Designing a minibinder against Peptidase M15

The target is Peptidase M15, shown here as a sequence that may be a single domain: MNLSPHFTFEELTASELAARQGIDNKPTDVKVINHLKFLAKNLEDVRECLGSPIHINSAYRCLMVNALLGSKPTSAHVKGLAADFVCPGFGSPKEIVKRLSSSNVAYDQLILEFDRWVHIGFSEEGYVPRKQTLIIDKQGTRQFK

The starting minibinder is: MSLAERLKTLSEAFRLVASSEDDSQKKGFLSALRRYAKDPEERRAFREKLADPLREAERGGANSRFLREVREILRR

In silico complex, binder last:
């Protein structure tokens, strides 16, 4: 099911961990589905900003998948408001974070994770995004620049 | 992942899922539990681990259908 021109429900709910473990990672709650539509719309802005297709590594996580990954239950992935991605046609994860942090994309949180992918999270409609830009790696969490 | 790690993870997830109004969280949890409970040793371990959480969730007014499904999966 297309949520936007370039993003599908299947792509934003796919989980390699869920598939390996036989876990149902398909949201049915209307609020979560509406969040995924909002996420897809914002990811179109990201794609336009970077000028190249983006590859979604992970987006929606049900509570069970999220727990198996050791993530906090408050993660934006559980709400359907975050995605981890790469964009090889544009550049490295670090270059992606640099470009998006200087853009007008209205992210709440943008994280360079382990120098391997980008985490982007969005606020619910009606809330002011923080535009928080971070690095997470084995040294911990710190501000980007 | 060790049995001990699966027991801890499932127990923590159970409490969150039981208190959630989102039925798809219950589906995700139940699918994982069904997979792990195929092994009789793991099923027994999960039954023991979840006994108190199930009673607590029932006392707290959690969805009775969900609790019944969890108990059914763990029945031997």
């Amino acid at each position: 099911m297309n949520l936007s021109p370039h993003f599908t429900f299947e792509e934003l709910t796919a989980s390699e961990l869920a598939a390996r473990q036989g876990i149902d990672n398909k949201p049915t709650d209307v609020k979560v589905i509406n969040h995924l539509k909002f996420l897809a719309k914002n990811l179109e802005d990201v794609r336009e900003c970077l000028g190249s297709p983006i590859h979604i590594n992970s987006a929606y996580r049900c509570l069970m998948v999220n727990a198996l990954l050791g993530s906090k239950p408050t993660s934006a992935h559980v709400k359907g408001l975050a995605a981890d991605f790469v964009c090889p046609g544009f550049g490295s994860p670090k270059e992606i974070v640099k470009r998006l942090s200087s853009s007008n994309v209205a992210y709440d949180q943008l994280i360079l994770e382990f120098d391997r992918w980008v985490h982007i999270g969005f606020s619910e409609e009606g809330y002011v995004p923080r535009k928080q830009t971070l690095i997470i790696d084995k040294q911990g969490t710190r501000q980007f620049k | 992942m060790s049995l001990a790690e699966r027991l801890k993870t499932l127990s923590e997830a159970f409490r969150l899922v039981a208190s959630s109004e989102d039925d798809s969280q219950k589906k995700g949890f139940l699918s994982a539990l069904r997979r792990y409970a195929k092994d009789p040793e793991e099923r027994r371990a999960f039954r023991e681990k979840l006994a108190d959480p199930l009673r607590e969730a029932e006392r707290g007014g959690a969805n009775s259908r969900f609790l019944r499904e969890v108990r059914e999966i763990l029945r031997r």

All structures and outcomes here come from computed predictions, not from measured affinities.

What happens when Arg35→Ser shortens a side chain in the binder's second helix?

Result: The candidate ranks far higher and becomes the running best. Arginine lay against target Gln21 and hydrogen-bonded to the backbone of target Arg20 and Gln21. Serine keeps the Gln21 backbone bond, and binder Tyr36 now rests against Gln21. A small polar residue may give the helix room to settle.

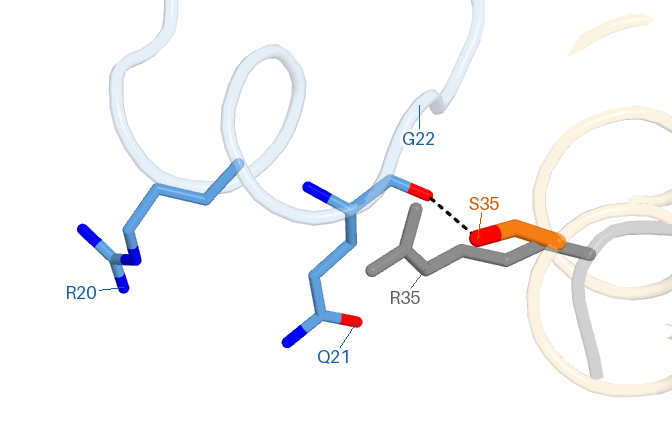
Arg35→Ser beside target Arg20, Gln21 and Gly22, with the old side chain gray, the new one orange and target residues blue. Dashes in these pictures mark polar contacts in a single prediction; the description keeps to bonds found in a majority of the models.

How does Ser35→Asp fare at the same position?

Result: Predicted binding is much weaker. Serine's bond to the target Gln21 backbone disappears, and aspartate only grazes that residue. Binder Tyr36 and Ser24 also lose contacts. Charged aspartate cannot donate a hydrogen bond as serine and arginine can, which may be the reason.

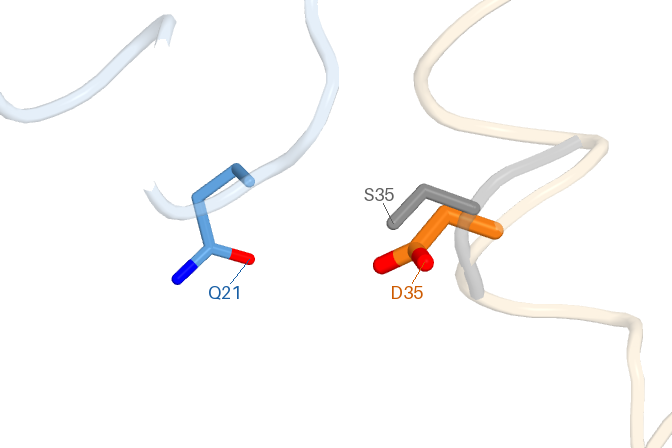
Ser35→Asp beside target Gln21.

What about Ser24→Asn, at the start of the binder's second helix?

Result: It ranks far lower. Serine nestles against target Pro27 and Thr28 and hydrogen-bonds to the Thr28 backbone. With asparagine, the model cannot place the binder reliably, suggesting that polarity alone is not enough beside this target loop.

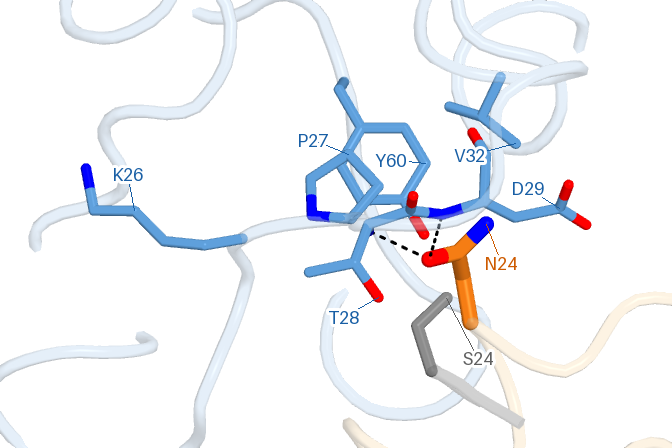
Ser24→Asn near target Pro27, Thr28 and Asp29.

What does Ala32→Ser do midway along that helix?

Result: The candidate is far less likely to bind, by the model, and its placement is uncertain. Alanine's methyl group touches target Ile23 and Met64. A hydroxyl probably pays a price for leaving water to sit between these nonpolar side chains.

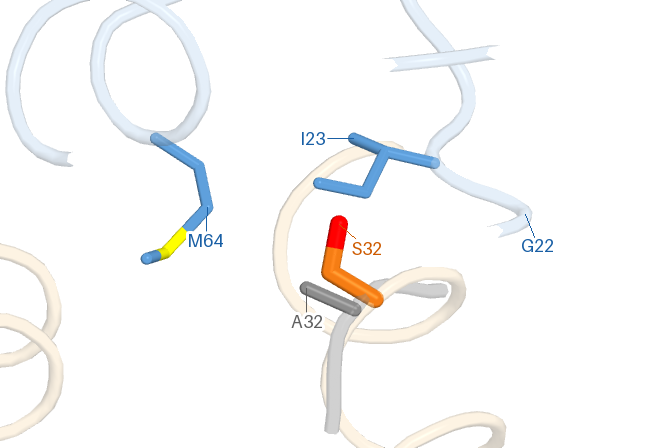
Ala32→Ser, laid onto the earlier design's pose, near target Gly22, Ile23 and Met64.

How does the binder respond to Ser24→Phe?

Result: It underperforms badly in silico, with no dependable binding geometry. The ring is much larger than serine and cannot reproduce its bond to the target Thr28 backbone, so both size and chemistry may count against it.

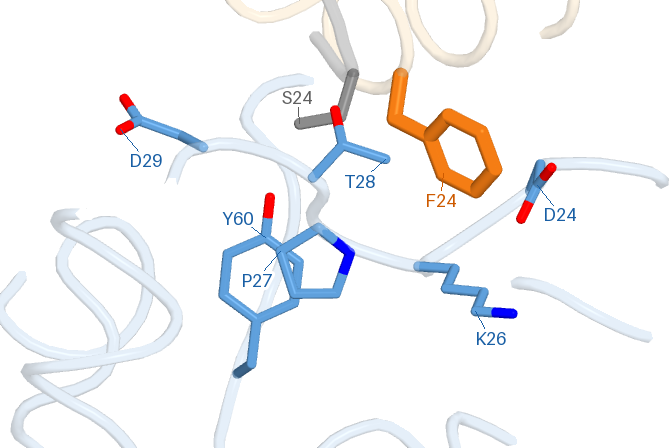
Ser24→Phe near target Lys26, Pro27, Thr28 and Asp29.

What follows from Asp22→Thr, in the loop between the binder's first two helices?

Result: This ranks far worse. Aspartate sat close to target Asp29, a like charge, whereas threonine hardly reaches it. The binder shifts, losing contact between its Ser24 and target Thr28, and between its Phe29 and target Met64. Despite the apparent repulsion, aspartate may help position the start of the helix.

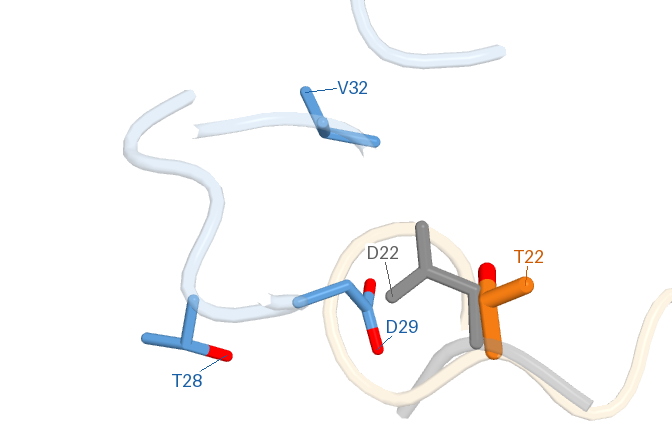
Asp22→Thr near target Thr28, Asp29 and Val32.

Where does Ser24→Leu leave the design?

Result: Predicted binding is far weaker, and the model again finds no trustworthy arrangement. Like asparagine and phenylalanine, leucine is larger than serine and lacks its hydroxyl. The site by target Pro27 and Thr28 appears to need a compact hydrogen-bonding group.

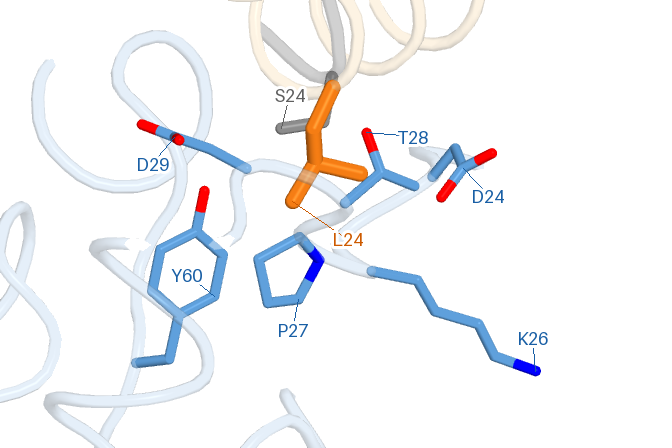
Ser24→Leu, laid onto the earlier design's pose, near target Pro27, Thr28 and Asp29.

What is the effect of Ala32→Arg?

Result: The candidate ranks much lower, and its position on the target is unresolved. A long, charged side chain seems a poor match for the close, nonpolar fit that alanine makes with target Ile23 and Met64.

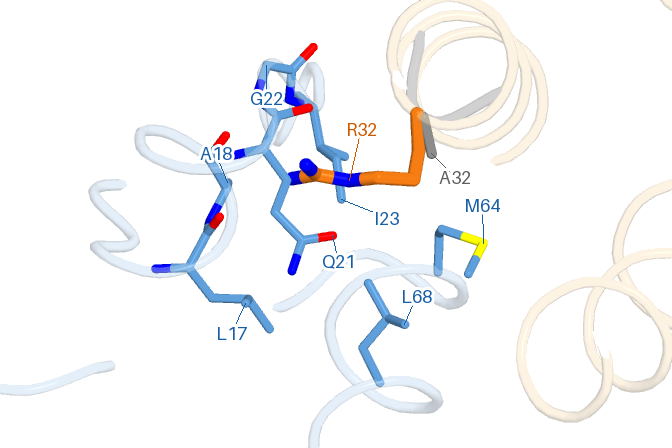
Ala32→Arg, laid onto the earlier design's pose, near target Gln21, Ile23, Met64 and Leu68.

What does Thr9→Phe bring to the binder's first helix?

Result: It ranks far worse. Phenylalanine keeps threonine's contacts with target Ala67 and Leu68 and adds Met64, while binder Lys27 gains a salt bridge to target Asp24. Binder Ser24 loses side-chain contact with target Thr28 but gains a bond to the target Asp29 backbone. These mostly added contacts do not explain the drop.

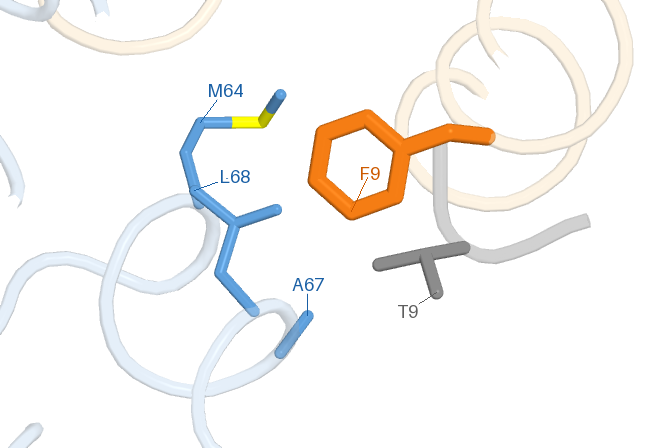
Thr9→Phe beside target Met64, Ala67 and Leu68.

How does Ala32→Glu compare?

Result: By the model, binding is much less likely, and no reliable placement emerges. Glutamate brings bulk and a negative charge to where alanine met target Ile23 and Met64. With arginine also ranking poorly, neither charge seems welcome.

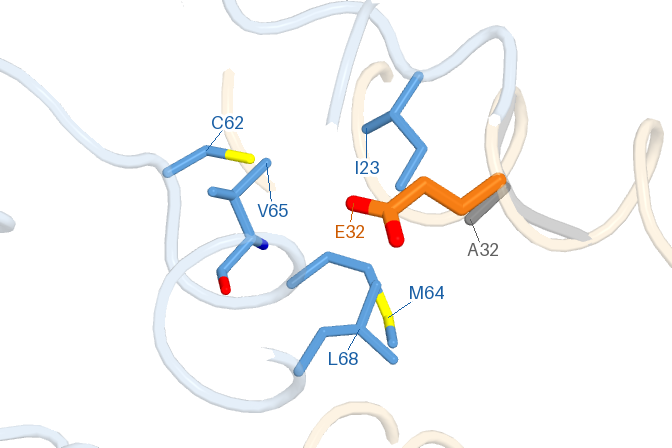
Ala32→Glu, laid onto the earlier design's pose, near target Ile23, Met64 and Leu68.

What happens with Leu10→Phe in the binder's first helix?

Result: The candidate outperforms the running best in silico and replaces it, carrying Ser35 along. Leucine only brushed target Met64, whereas the ring rests against it, plausibly because it reaches farther and aromatic rings pair well with methionine. Binder Ser35 gains another hydrogen bond to target Gln21 as binder Tyr36 gives one up. Tyr36 also reaches target Leu68, and binder Lys27 touches target Asp24.

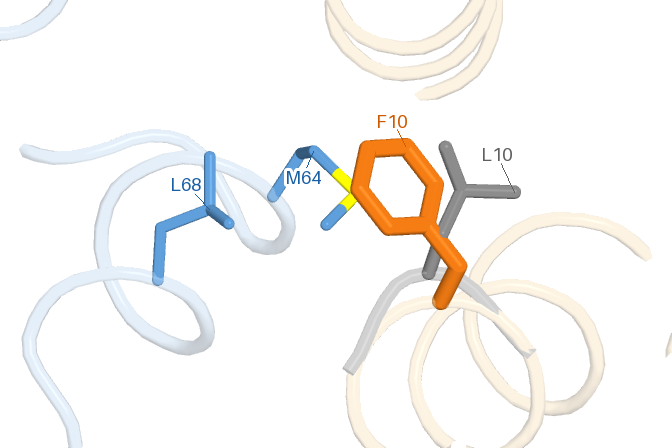
Leu10→Phe beside target Met64 and Leu68.

And Phe29→Val, in the binder's second helix?

Result: Predicted binding is weaker. Phenylalanine lay against target Met64, which the shorter valine scarcely reaches. Binder Ser35 loses its added bond to target Gln21, and binder Tyr36 leaves target Leu68, though it regains a bond to Gln21. Covering Met64 seems to take a large side chain here.

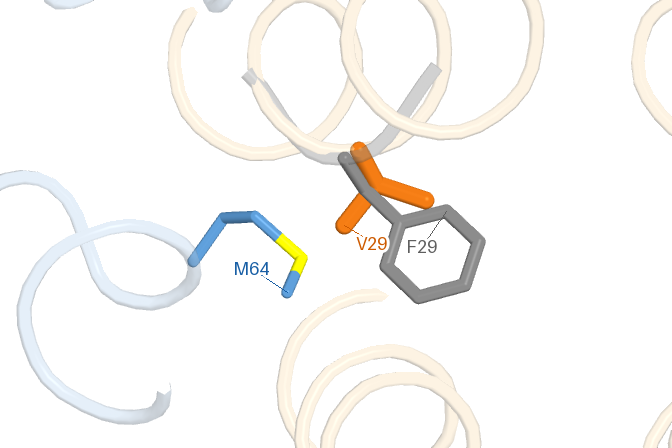
Phe29→Val beside target Met64.

What comes of Gln25→Pro, early in the same helix?

Result: The candidate ranks far lower and cannot be placed with confidence. Glutamine hydrogen-bonds to target Tyr60 and the target Leu63 backbone while lying against target Cys62 and Leu63. Proline's side chain can make neither bond, and its rigid ring may also alter the helix.

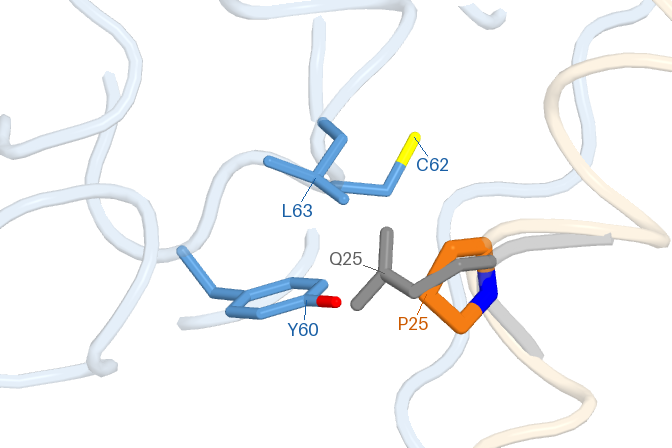
Gln25→Pro, laid onto the earlier design's pose, near target Tyr60, Cys62 and Leu63.

How does Gln25→Lys fare?

Result: It greatly underperforms in silico, again with an uncertain binding geometry. Glutamine's amide can both donate and accept hydrogen bonds, while lysine's charged tip only donates. The site at target Tyr60 and Leu63 probably depends on that amide.

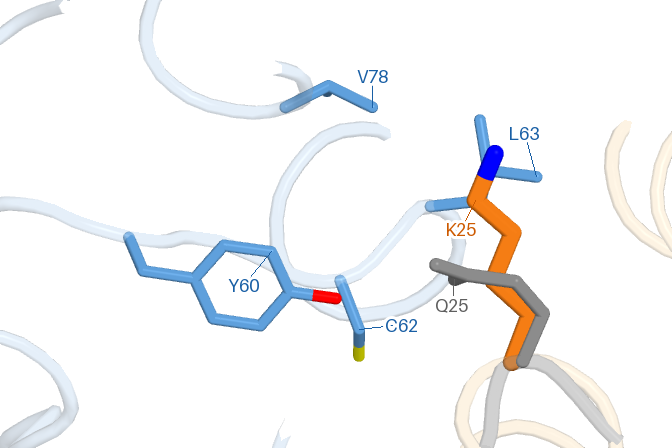
Gln25→Lys, laid onto the earlier design's pose, near target Tyr60, Cys62 and Leu63.

What does Thr9→Ser do in the binder's first helix?

Result: The ranking is about level, so the running best keeps threonine. Serine preserves the contacts with target Ala67 and Leu68 and adds a bond to the Ala67 backbone, while binder Met1 and Phe10 reach Leu68. These extras bring no clear gain, and either small hydroxyl residue appears acceptable.

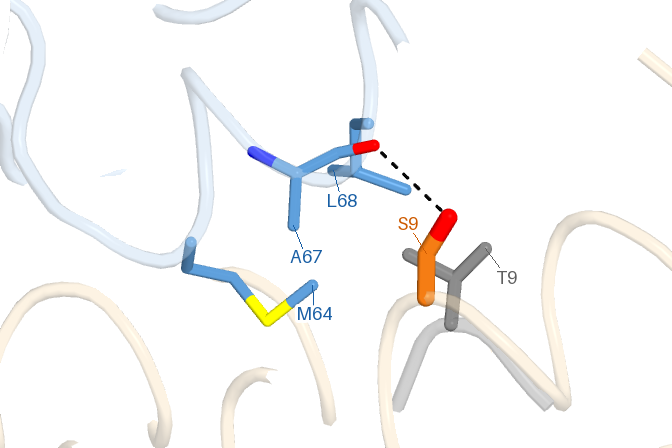
Thr9→Ser beside target Met64, Ala67 and Leu68.

What about Phe10→Val at the next position?

Result: This candidate ranks lower. Valine makes only glancing contact with target Met64, as leucine did, and binder Ser35 and Tyr36 give up their recent gains at target Gln21 and Leu68. Both aliphatic residues seem to lack the ring's reach.

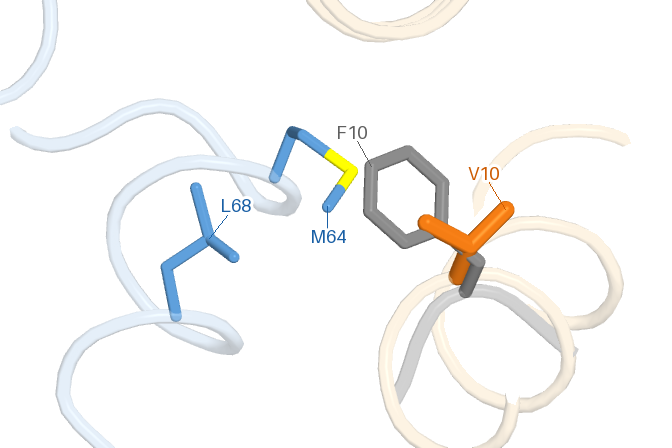
Phe10→Val beside target Met64 and Leu68.

What is the outcome of Ala32→Met?

Result: Predicted binding falls sharply, and the model cannot settle on a placement. Methionine is nonpolar, like target Ile23 and Met64, but much longer than alanine. Together with serine, arginine and glutamate, it suggests that this position must be both tiny and nonpolar.

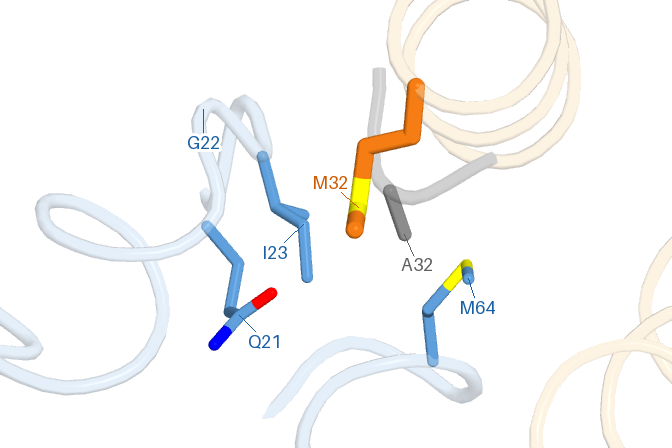
Ala32→Met near target Gln21, Ile23 and Met64.

How does Tyr36→Ile affect the end of the binder's second helix?

Result: It ranks worse. Tyrosine touches both target Gln21 and Leu68, while isoleucine holds no consistent target contact. Binder Lys27 also leaves target Asp24, and binder Ser35 loses its added Gln21 bond. Isoleucine is probably too short to span the gap.

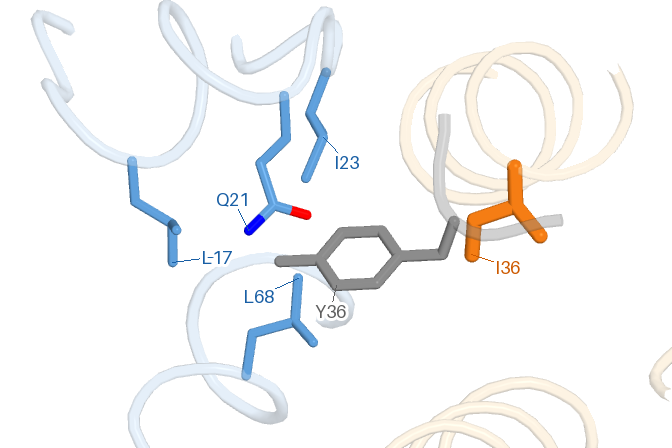
Tyr36→Ile near target Leu17, Gln21, Ile23 and Leu68.

The best design overall carries Arg35→Ser and Leu10→Phe, ranks far higher than the start and has a confidently predicted interface. Its sequence is: MSLAERLKTFSEAFRLVASSEDDSQKKGFLSALRSYAKDPEERRAFREKLADPLREAERGGANSRFLREVREILRR

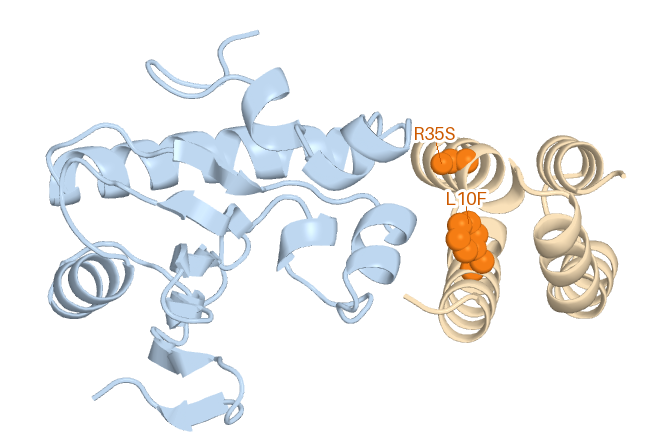
The final complex, with the target pale blue, the binder pale orange and the side chains that differ from the start as orange spheres.

The predictions favor a binder that surrounds target Met64 with nonpolar side chains of well-matched size. That means aromatic rings at binder positions 10 and 29, and alanine at 32, where target Ile23 is also close. Binder Tyr36 extends this patch to target Leu68 and Gln21. Binder Ala13, Leu16 and Val17 add contacts with target Met64, Leu63 and Pro73, though none was varied.

Around this patch, the model prefers specific polar groups on the binder: Ser24 at the target Thr28 backbone, Gln25 at target Tyr60 and Leu63, and Ser35 at target Gln21. Binder position 9, facing target Ala67 and Leu68, accepts threonine or serine, and Asp22 is preferred to threonine despite the neighboring like charge.

On the binder, the predictions argue against enlarging positions 24 or 32, putting polarity at 32, replacing the amide at 25, placing a charge at 35 or a bulky ring at 9, and trimming the aromatics at 10, 29 and 36.